Tuning a minibinder against a ribonucleotide reductase stimulatory protein

The target, a ribonucleotide reductase stimulatory protein from Brochothrix: MLIVYMTLTGQTRRFVEKLPFECYELSTAFPTKQMTADFVVVAPTYDFEMTGIIDDFIDYQDNRRYFKGVAGSGNRNFAELYVFTARDLAKKYDVPIIAEFEFNGTEKDVDKFIKGVESIGNTSFTQ

The starting design, a 63-residue minibinder: SNLSREEMRQLLQRGLDAAEENYPDTMESIDEMDWSEEEKEEMKEAINIQMALIRARIEKLNQ

This is the structural model for those sequences.
Amino acid sequence: MLIVYMTLTGQTRRFVEKLPFECYELSTAFPTKQMTADFVVVAPTYDFEMTGIIDDFIDYQDNRRYFKGVAGSGNRNFAELYVFTARDLAKKYDVPIIAEFEFNGTEKDVDKFIKGVESIGNTSFTQ
Amino acid sequence: SNLSREEMRQLLQRGLDAAEENYPDTMESIDEMDWSEEEKEEMKEAINIQMALIRARIEKLNQ
């Protein structure tokens, strides 16, 4: 399973660096890439003007076929805005939310994410 | 989302109001975490940046 993520302040990067998966960072300067393996997205919580590159990536060529789940990063002190971006992506693309976390994420958040990826059943073969 | 311009503005305003109200407790909670001082500073800055982005978006929606 590949982890596709976006970050503005480095919080999401610190989370995904704790994971035992290969990661791919989206940026405003990135070229669009056709995926050939299943992926999950880790999305920060910002307005669509900031996060629209995630939608563009998922919609590029056949990528939507490989998009299997989303995790949201945010902060609960923003109340109703907590993980809004990830919730919208999950609804738009009909994929499960596998984790929601604050800041860099706790060990429990990491464990929940790993279990969520395993439940999707798309672990790379290792012989 | 399917929100109208005014519904989005009101949602952003409620989120900003909550963040402002919670700000002292949020800062205290960050300071109490078992993380490095660098990580704590990054968390505080992330909160400030997000509040600034929400304020800017609300101003755009008022135009």
């Amino acid at each position: 399973m590949l982890i596709v993520y976006m970050t503005l302040t480095g919080q999401t990067r610190r989370f995904v660096e704790k994971l035992p998966f290969e990661c791919y960072e989206l940026s405003t300067a990135f070229p669009t890439k056709q995926m050939t393996a299943d992926f999950v997205v880790v999305a920060p919580t910002y307005d669509f003007e900031m996060t629209g590159i995630i939608d563009d990536f998922i919609d590029y060529q056949d990528n939507r076929r490989y998009f299997k789940g989303v995790a949201g990063s945010g902060n609960r002190n923003f109340a109703e805005l907590y993980v809004f971006t990830a919730r919208d992506l999950a609804k738009k693309y009909d994929v499960p939310i596998i984790a929601e976390f604050e800041f860099n994420g706790t060990e429990k958040d990491v464990d929940k994410f790993i279990k969520g990826v395993e439940s999707i059943g798309n672990t790379s073969f290792t012989q | 989302s399917n929100l109208s311009r005014e519904e989005m503005r009101q949602l952003l305003q409620r989120g900003l109001d909550a963040a402002e109200e919670n700000y002292p407790d949020t800062m205290e909670s960050i300071d109490e975490m078992d993380w490095s001082e660098e990580e704590k500073e990054e968390m505080k800055e992330a909160i400030n940046i997000q509040m600034a982005l929400i304020r800017a978006r609300i101003e755009k929606l008022n135009q």

The binder's two helices cover a hydrophobic stretch of the target formed by Tyr46, Phe78, Leu81, Phe84 and Phe103. The target also presents Asn75, Asn77 and Asn104, along with charged Arg14, Asp47, Glu49 and Glu80. All structures and binding outcomes here are predictions, with no measurements behind them. Each round alters the best design so far, called the parent.

1. Following I47M, the complex is predicted to be about equally stable. Ile47, in the binder's second helix, rests against the target's Asn75 and Phe103. Methionine keeps Asn75 and trades Phe103 for Phe78, apparently an even exchange of aromatic partners. The parent stays.

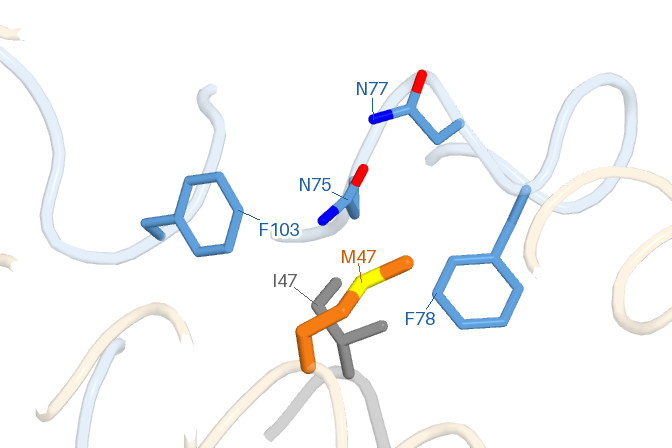
I47M, with the old side chain gray, the new one orange, and target residues Asn75, Asn77, Phe78 and Phe103 blue. The close-ups each come from a single predicted structure, whose polar contacts are dashed; some don't hold up in repeat predictions, and the text doesn't count them.

2. Taken as a pair, N2R and L3M appear binding-neutral in the model. Neither position in the binder's opening loop holds a steady target contact before or after, which probably explains the indifference. Neither replacement is kept.

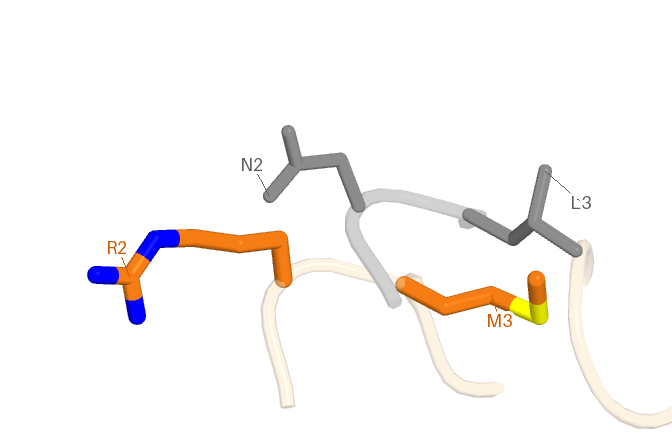
N2R and L3M, with no target residue near enough to draw.

3. With N2R alone, the binder is expected to bind about as strongly as before. This time arginine forms a salt bridge with the target's Asp88, where asparagine had no lasting partner. A charge pair on a flexible end may be worth little in water, and the parent keeps Asn2.

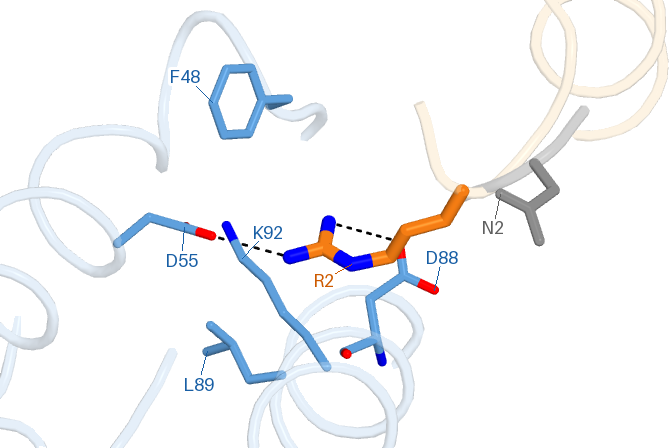
N2R with target residues including Asp55, Asp88 and Lys92.

4. The affinity prediction for G15W with A18I is a decline from the parent. Gly15 and Ala18, in the binder's first helix, only graze the target around Asn77 and Phe78. Larger side chains may not fit there, but the variant has no reliable bound structure to confirm this. Both replacements are dropped.

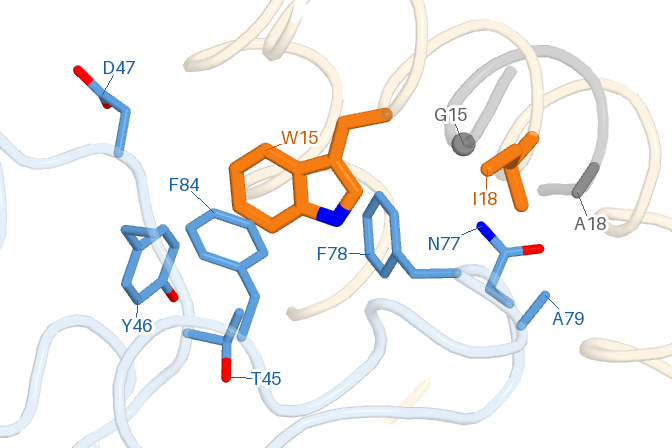
G15W and A18I with target residues including Tyr46, Asn77, Phe78 and Ala79.

5. In silico, the affinity of the variant carrying N22Q and Q50F falls below the parent's. The binder's Asn22 and Gln50, one on each helix, hydrogen-bond to the target backbone at Asn77 and Thr45 respectively. Lengthening the first and removing the second's polar group could disrupt those bonds, though the variant cannot be placed with confidence. The parent stands.

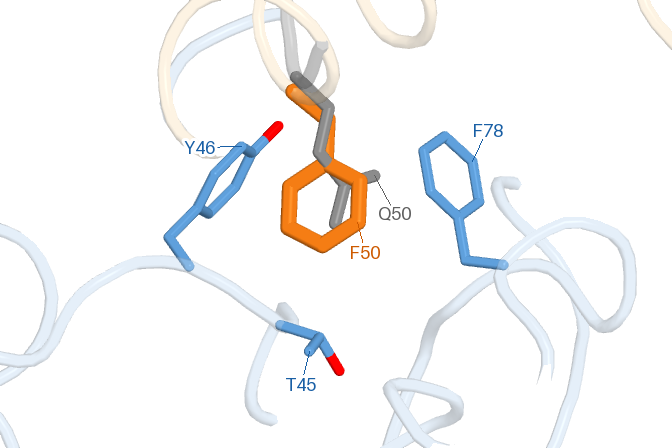
Q50F with target residues Thr45, Tyr46 and Phe78.

6. By the model's reckoning, S1K with I30F makes a weaker binder than the parent. The binder's terminal Ser1 brushes the target's Phe84 and Asp88, while Ile30 in its first helix leans on the target's Phe103. No dependable arrangement emerges for the variant, so contacts cannot say which replacement is responsible. Neither goes forward.

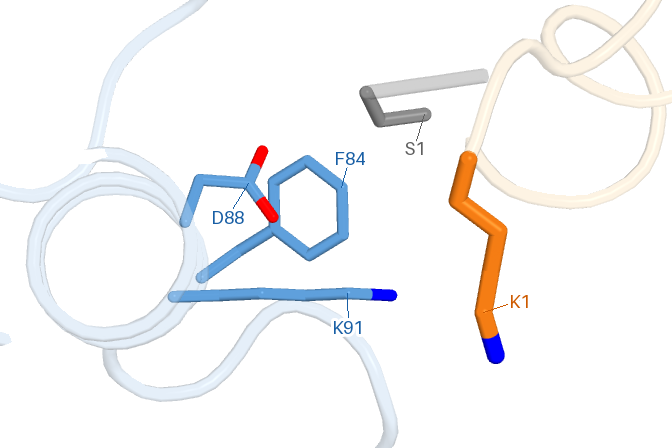
S1K, laid onto the earlier design's pose, with target residues Phe84, Asp88 and Lys91.

7. Following M43F, the modelled complex is about as stable as the parent's. In the binder's second helix, methionine touches the target's Phe103, and phenylalanine reaches Gln11 and Asn104 as well. However, the binder's Met33 and Trp35 lose their contacts with the same patch, which may cancel the gain. Met43 stays.

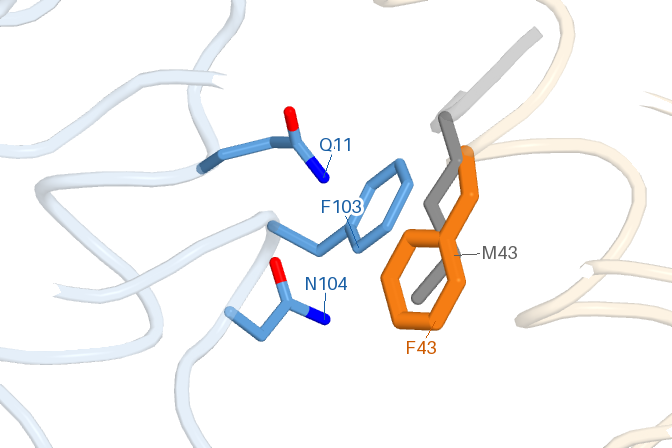
M43F with target residues Gln11, Phe103 and Asn104.

8. Taken together, I30M and M51D appear to disfavor binding in the prediction. The binder's Ile30 and Met51 cover the target's Phe103 and Phe78 respectively. Burying a charged aspartate against a phenyl ring is plausibly costly, but with paired replacements and no trustworthy structure, that remains a guess. Both are discarded.

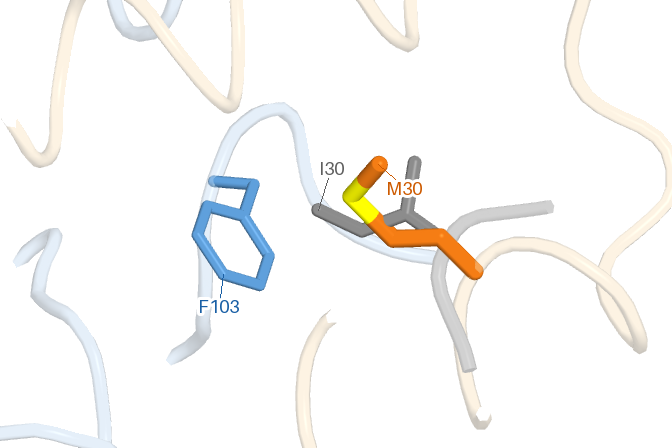
I30M with the target's Phe103.

9. After R14K, the binder is predicted to hold the target about as tightly as before. Lysine preserves the salt bridge from this first-helix position to the target's Glu80, suggesting that either positive side chain will serve. The parent keeps arginine.

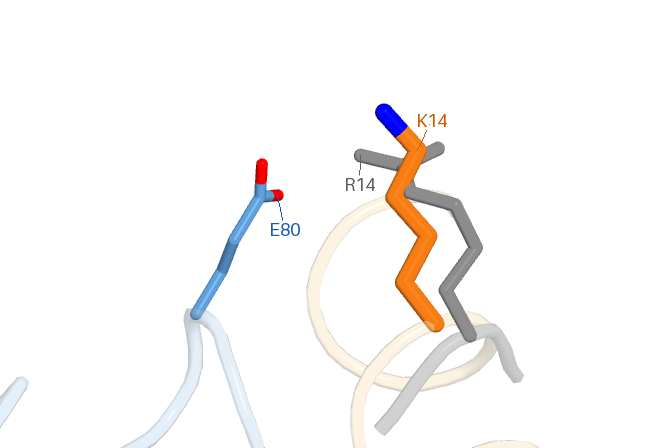
R14K with the target's Glu80.

10. For W35N, the computed affinity is an improvement over the parent. Trp35, in the loop between the binder's helices, lies against the target's Asn104, which the new asparagine hardly reaches. Elsewhere, the binder's Ser1 gains a backbone hydrogen bond to the target's Asp88. Shedding the bulky ring may let the binder settle differently. This variant becomes the parent.

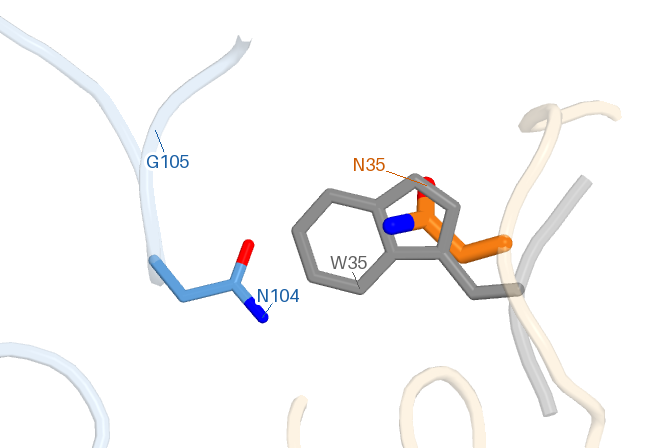
W35N with target residues Asn104 and Gly105.

11. In silico, A18Q with M43H lowers affinity relative to the parent. Glutamine makes fuller contact with the target's Ala79 than alanine does, and histidine keeps methionine's Phe103 contact while hydrogen-bonding to the target's Gln11. But the binder's Ser1 loses its hydrogen bond, and its Leu3 and Asn22 lose packing against the target's Phe84 and Asn77. Those losses may outweigh the local gains, and the pair is dropped.

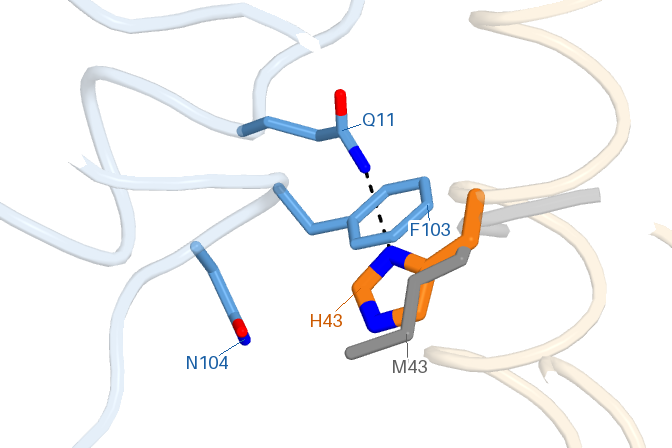
M43H with target residues Gln11, Phe103 and Asn104.

12. The model rates the R57Q variant a stronger binder than the parent. Arg57, late in the binder's second helix, forms salt bridges with the target's Asp47 and Glu49. Glutamine gives these up, stays against Asp47, and both touches the target's Phe48 and hydrogen-bonds to its backbone. The binder's Ile54 also gains contact with the target's Leu81. A closer fit seems to beat charge pairing here, and R57Q joins the parent.

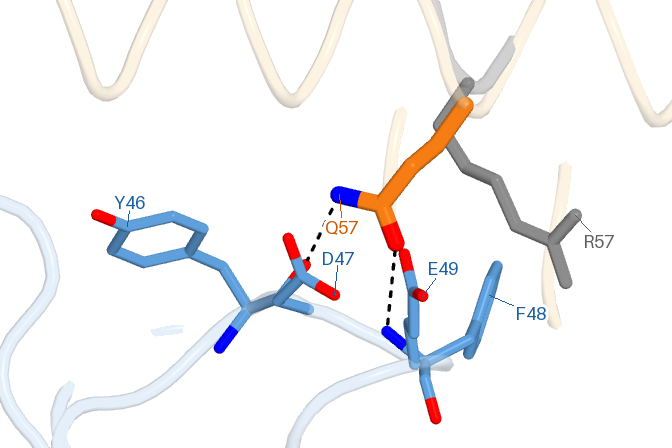
R57Q with target residues Tyr46, Asp47, Phe48 and Glu49.

13. Following L12M, the predicted stability of the complex is essentially unchanged. Leu12, in the binder's first helix, meets the target's Phe48 and Leu81, while methionine retains only Phe48. Another hydrophobic side chain of similar size seems adequate, but the parent keeps leucine.

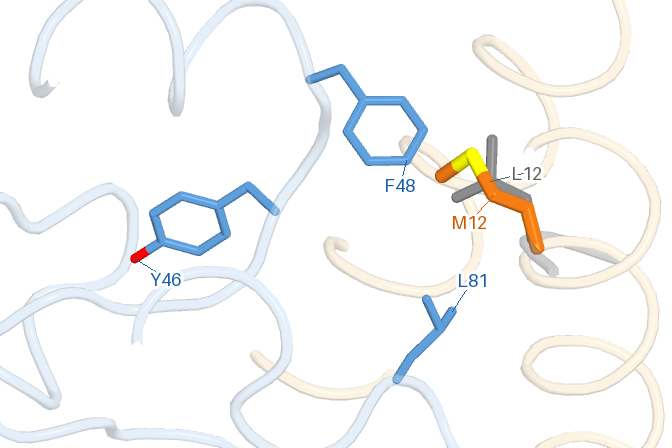
L12M with target residues Tyr46, Phe48 and Leu81.

14. Taken on its own, I47R is predicted to disfavor binding severely. The parent's Ile47 nestles among the target's Asn75, Phe78 and Phe103, and arginine keeps only Phe78. The likely cost is lost packing plus a charge in largely nonpolar surroundings. New contacts elsewhere, including a salt bridge from the binder's Glu39 to the target's Arg14, do not compensate. Isoleucine stays.

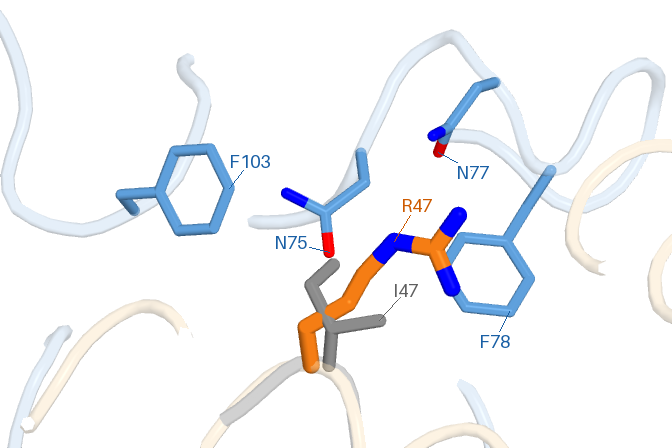
I47R with target residues Asn75, Asn77, Phe78 and Phe103.

15. Following M43F and Q50E, the binder is expected to bind more strongly. Phenylalanine again adds the target's Gln11 and Asn104 to its Phe103 contact, and this time the binder's Met33 gains contact with Phe103. Glutamate keeps glutamine's place against the target's Tyr46 and Phe78 and adds a hydrogen bond to Asn75, though the binder's Ile47 and Gln57 lose some packing. M43F alone is neutral in round 7, but on a different parent, so the credit belongs to the pair. Both are carried forward.

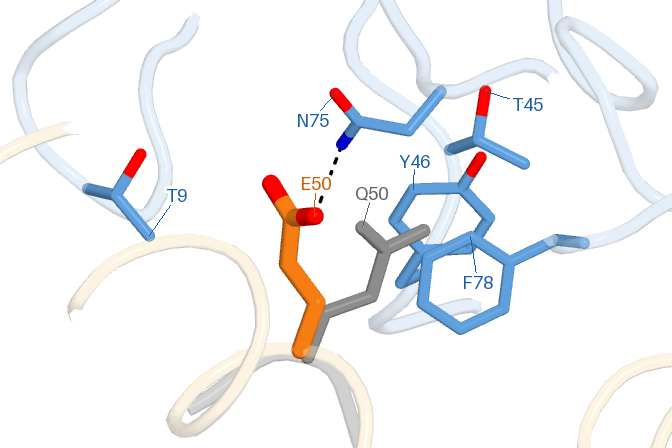
Q50E with target residues Thr9, Thr45, Tyr46, Asn75 and Phe78.

16. For N2R on this parent, the affinity prediction is a decline. Arginine turns a glancing contact with the target's Asp88 into a salt bridge, but the binder's Ser1 loses its backbone hydrogen bond to that same residue. The parent in round 3 has no such bond to lose, which may explain the different outcomes. Asn2 stays.

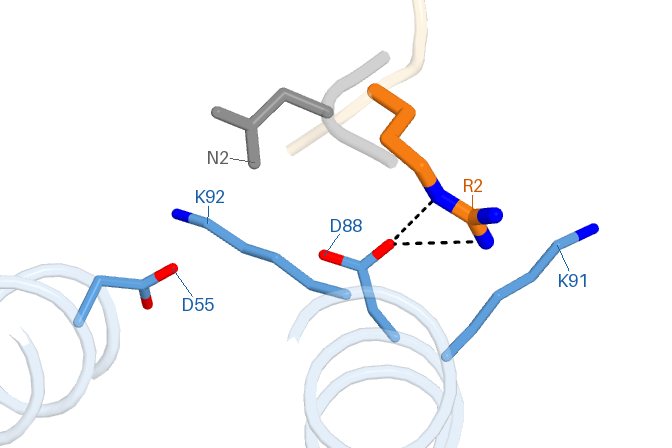
N2R with target residues Asp55, Asp88, Lys91 and Lys92.

The best design comes from round 15, carries W35N, M43F, Q50E and R57Q, and is predicted to bind far better than the start.

Its sequence: SNLSREEMRQLLQRGLDAAEENYPDTMESIDEMDNSEEEKEEFKEAINIEMALIRAQIEKLNQ

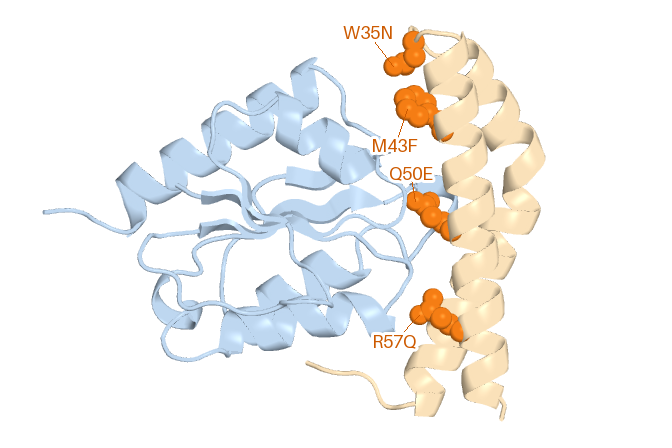
The final complex, with the target pale blue, the binder pale orange, and side chains that differ from the start as orange spheres.

The predictions favor a binder that covers this target's nonpolar surface with hydrophobic side chains. The binder's Leu3, Met8, Leu11 and Leu12 share the target's Phe48, Leu81 and Phe84. Its Ala19, Met51 and Ile54 meet the target's Phe78, while its Ile30, Met33, Phe43 and Ile47 gather around Phe103. Methionine is tolerated at binder positions 12 and 47.

Around that core, the model favors well-placed polar groups on the binder: Asn22 and Gln57 bonding to the target backbone, Glu50 (introduced alongside Phe43) bonding to the target's Asn75, and arginine or lysine at position 14 facing the target's Glu80. The binder's Glu42 and Lys60 pair with the target's Arg14 and Glu49, and its loop position 35 does better with asparagine than tryptophan.

The predictions argue most strongly against arginine at binder position 47. More tentatively, because these replacements come in pairs, they discourage bulk at 15 and 18, phenylalanine at 50 and aspartate at 51. They also caution against adding a salt bridge at the expense of an existing backbone hydrogen bond.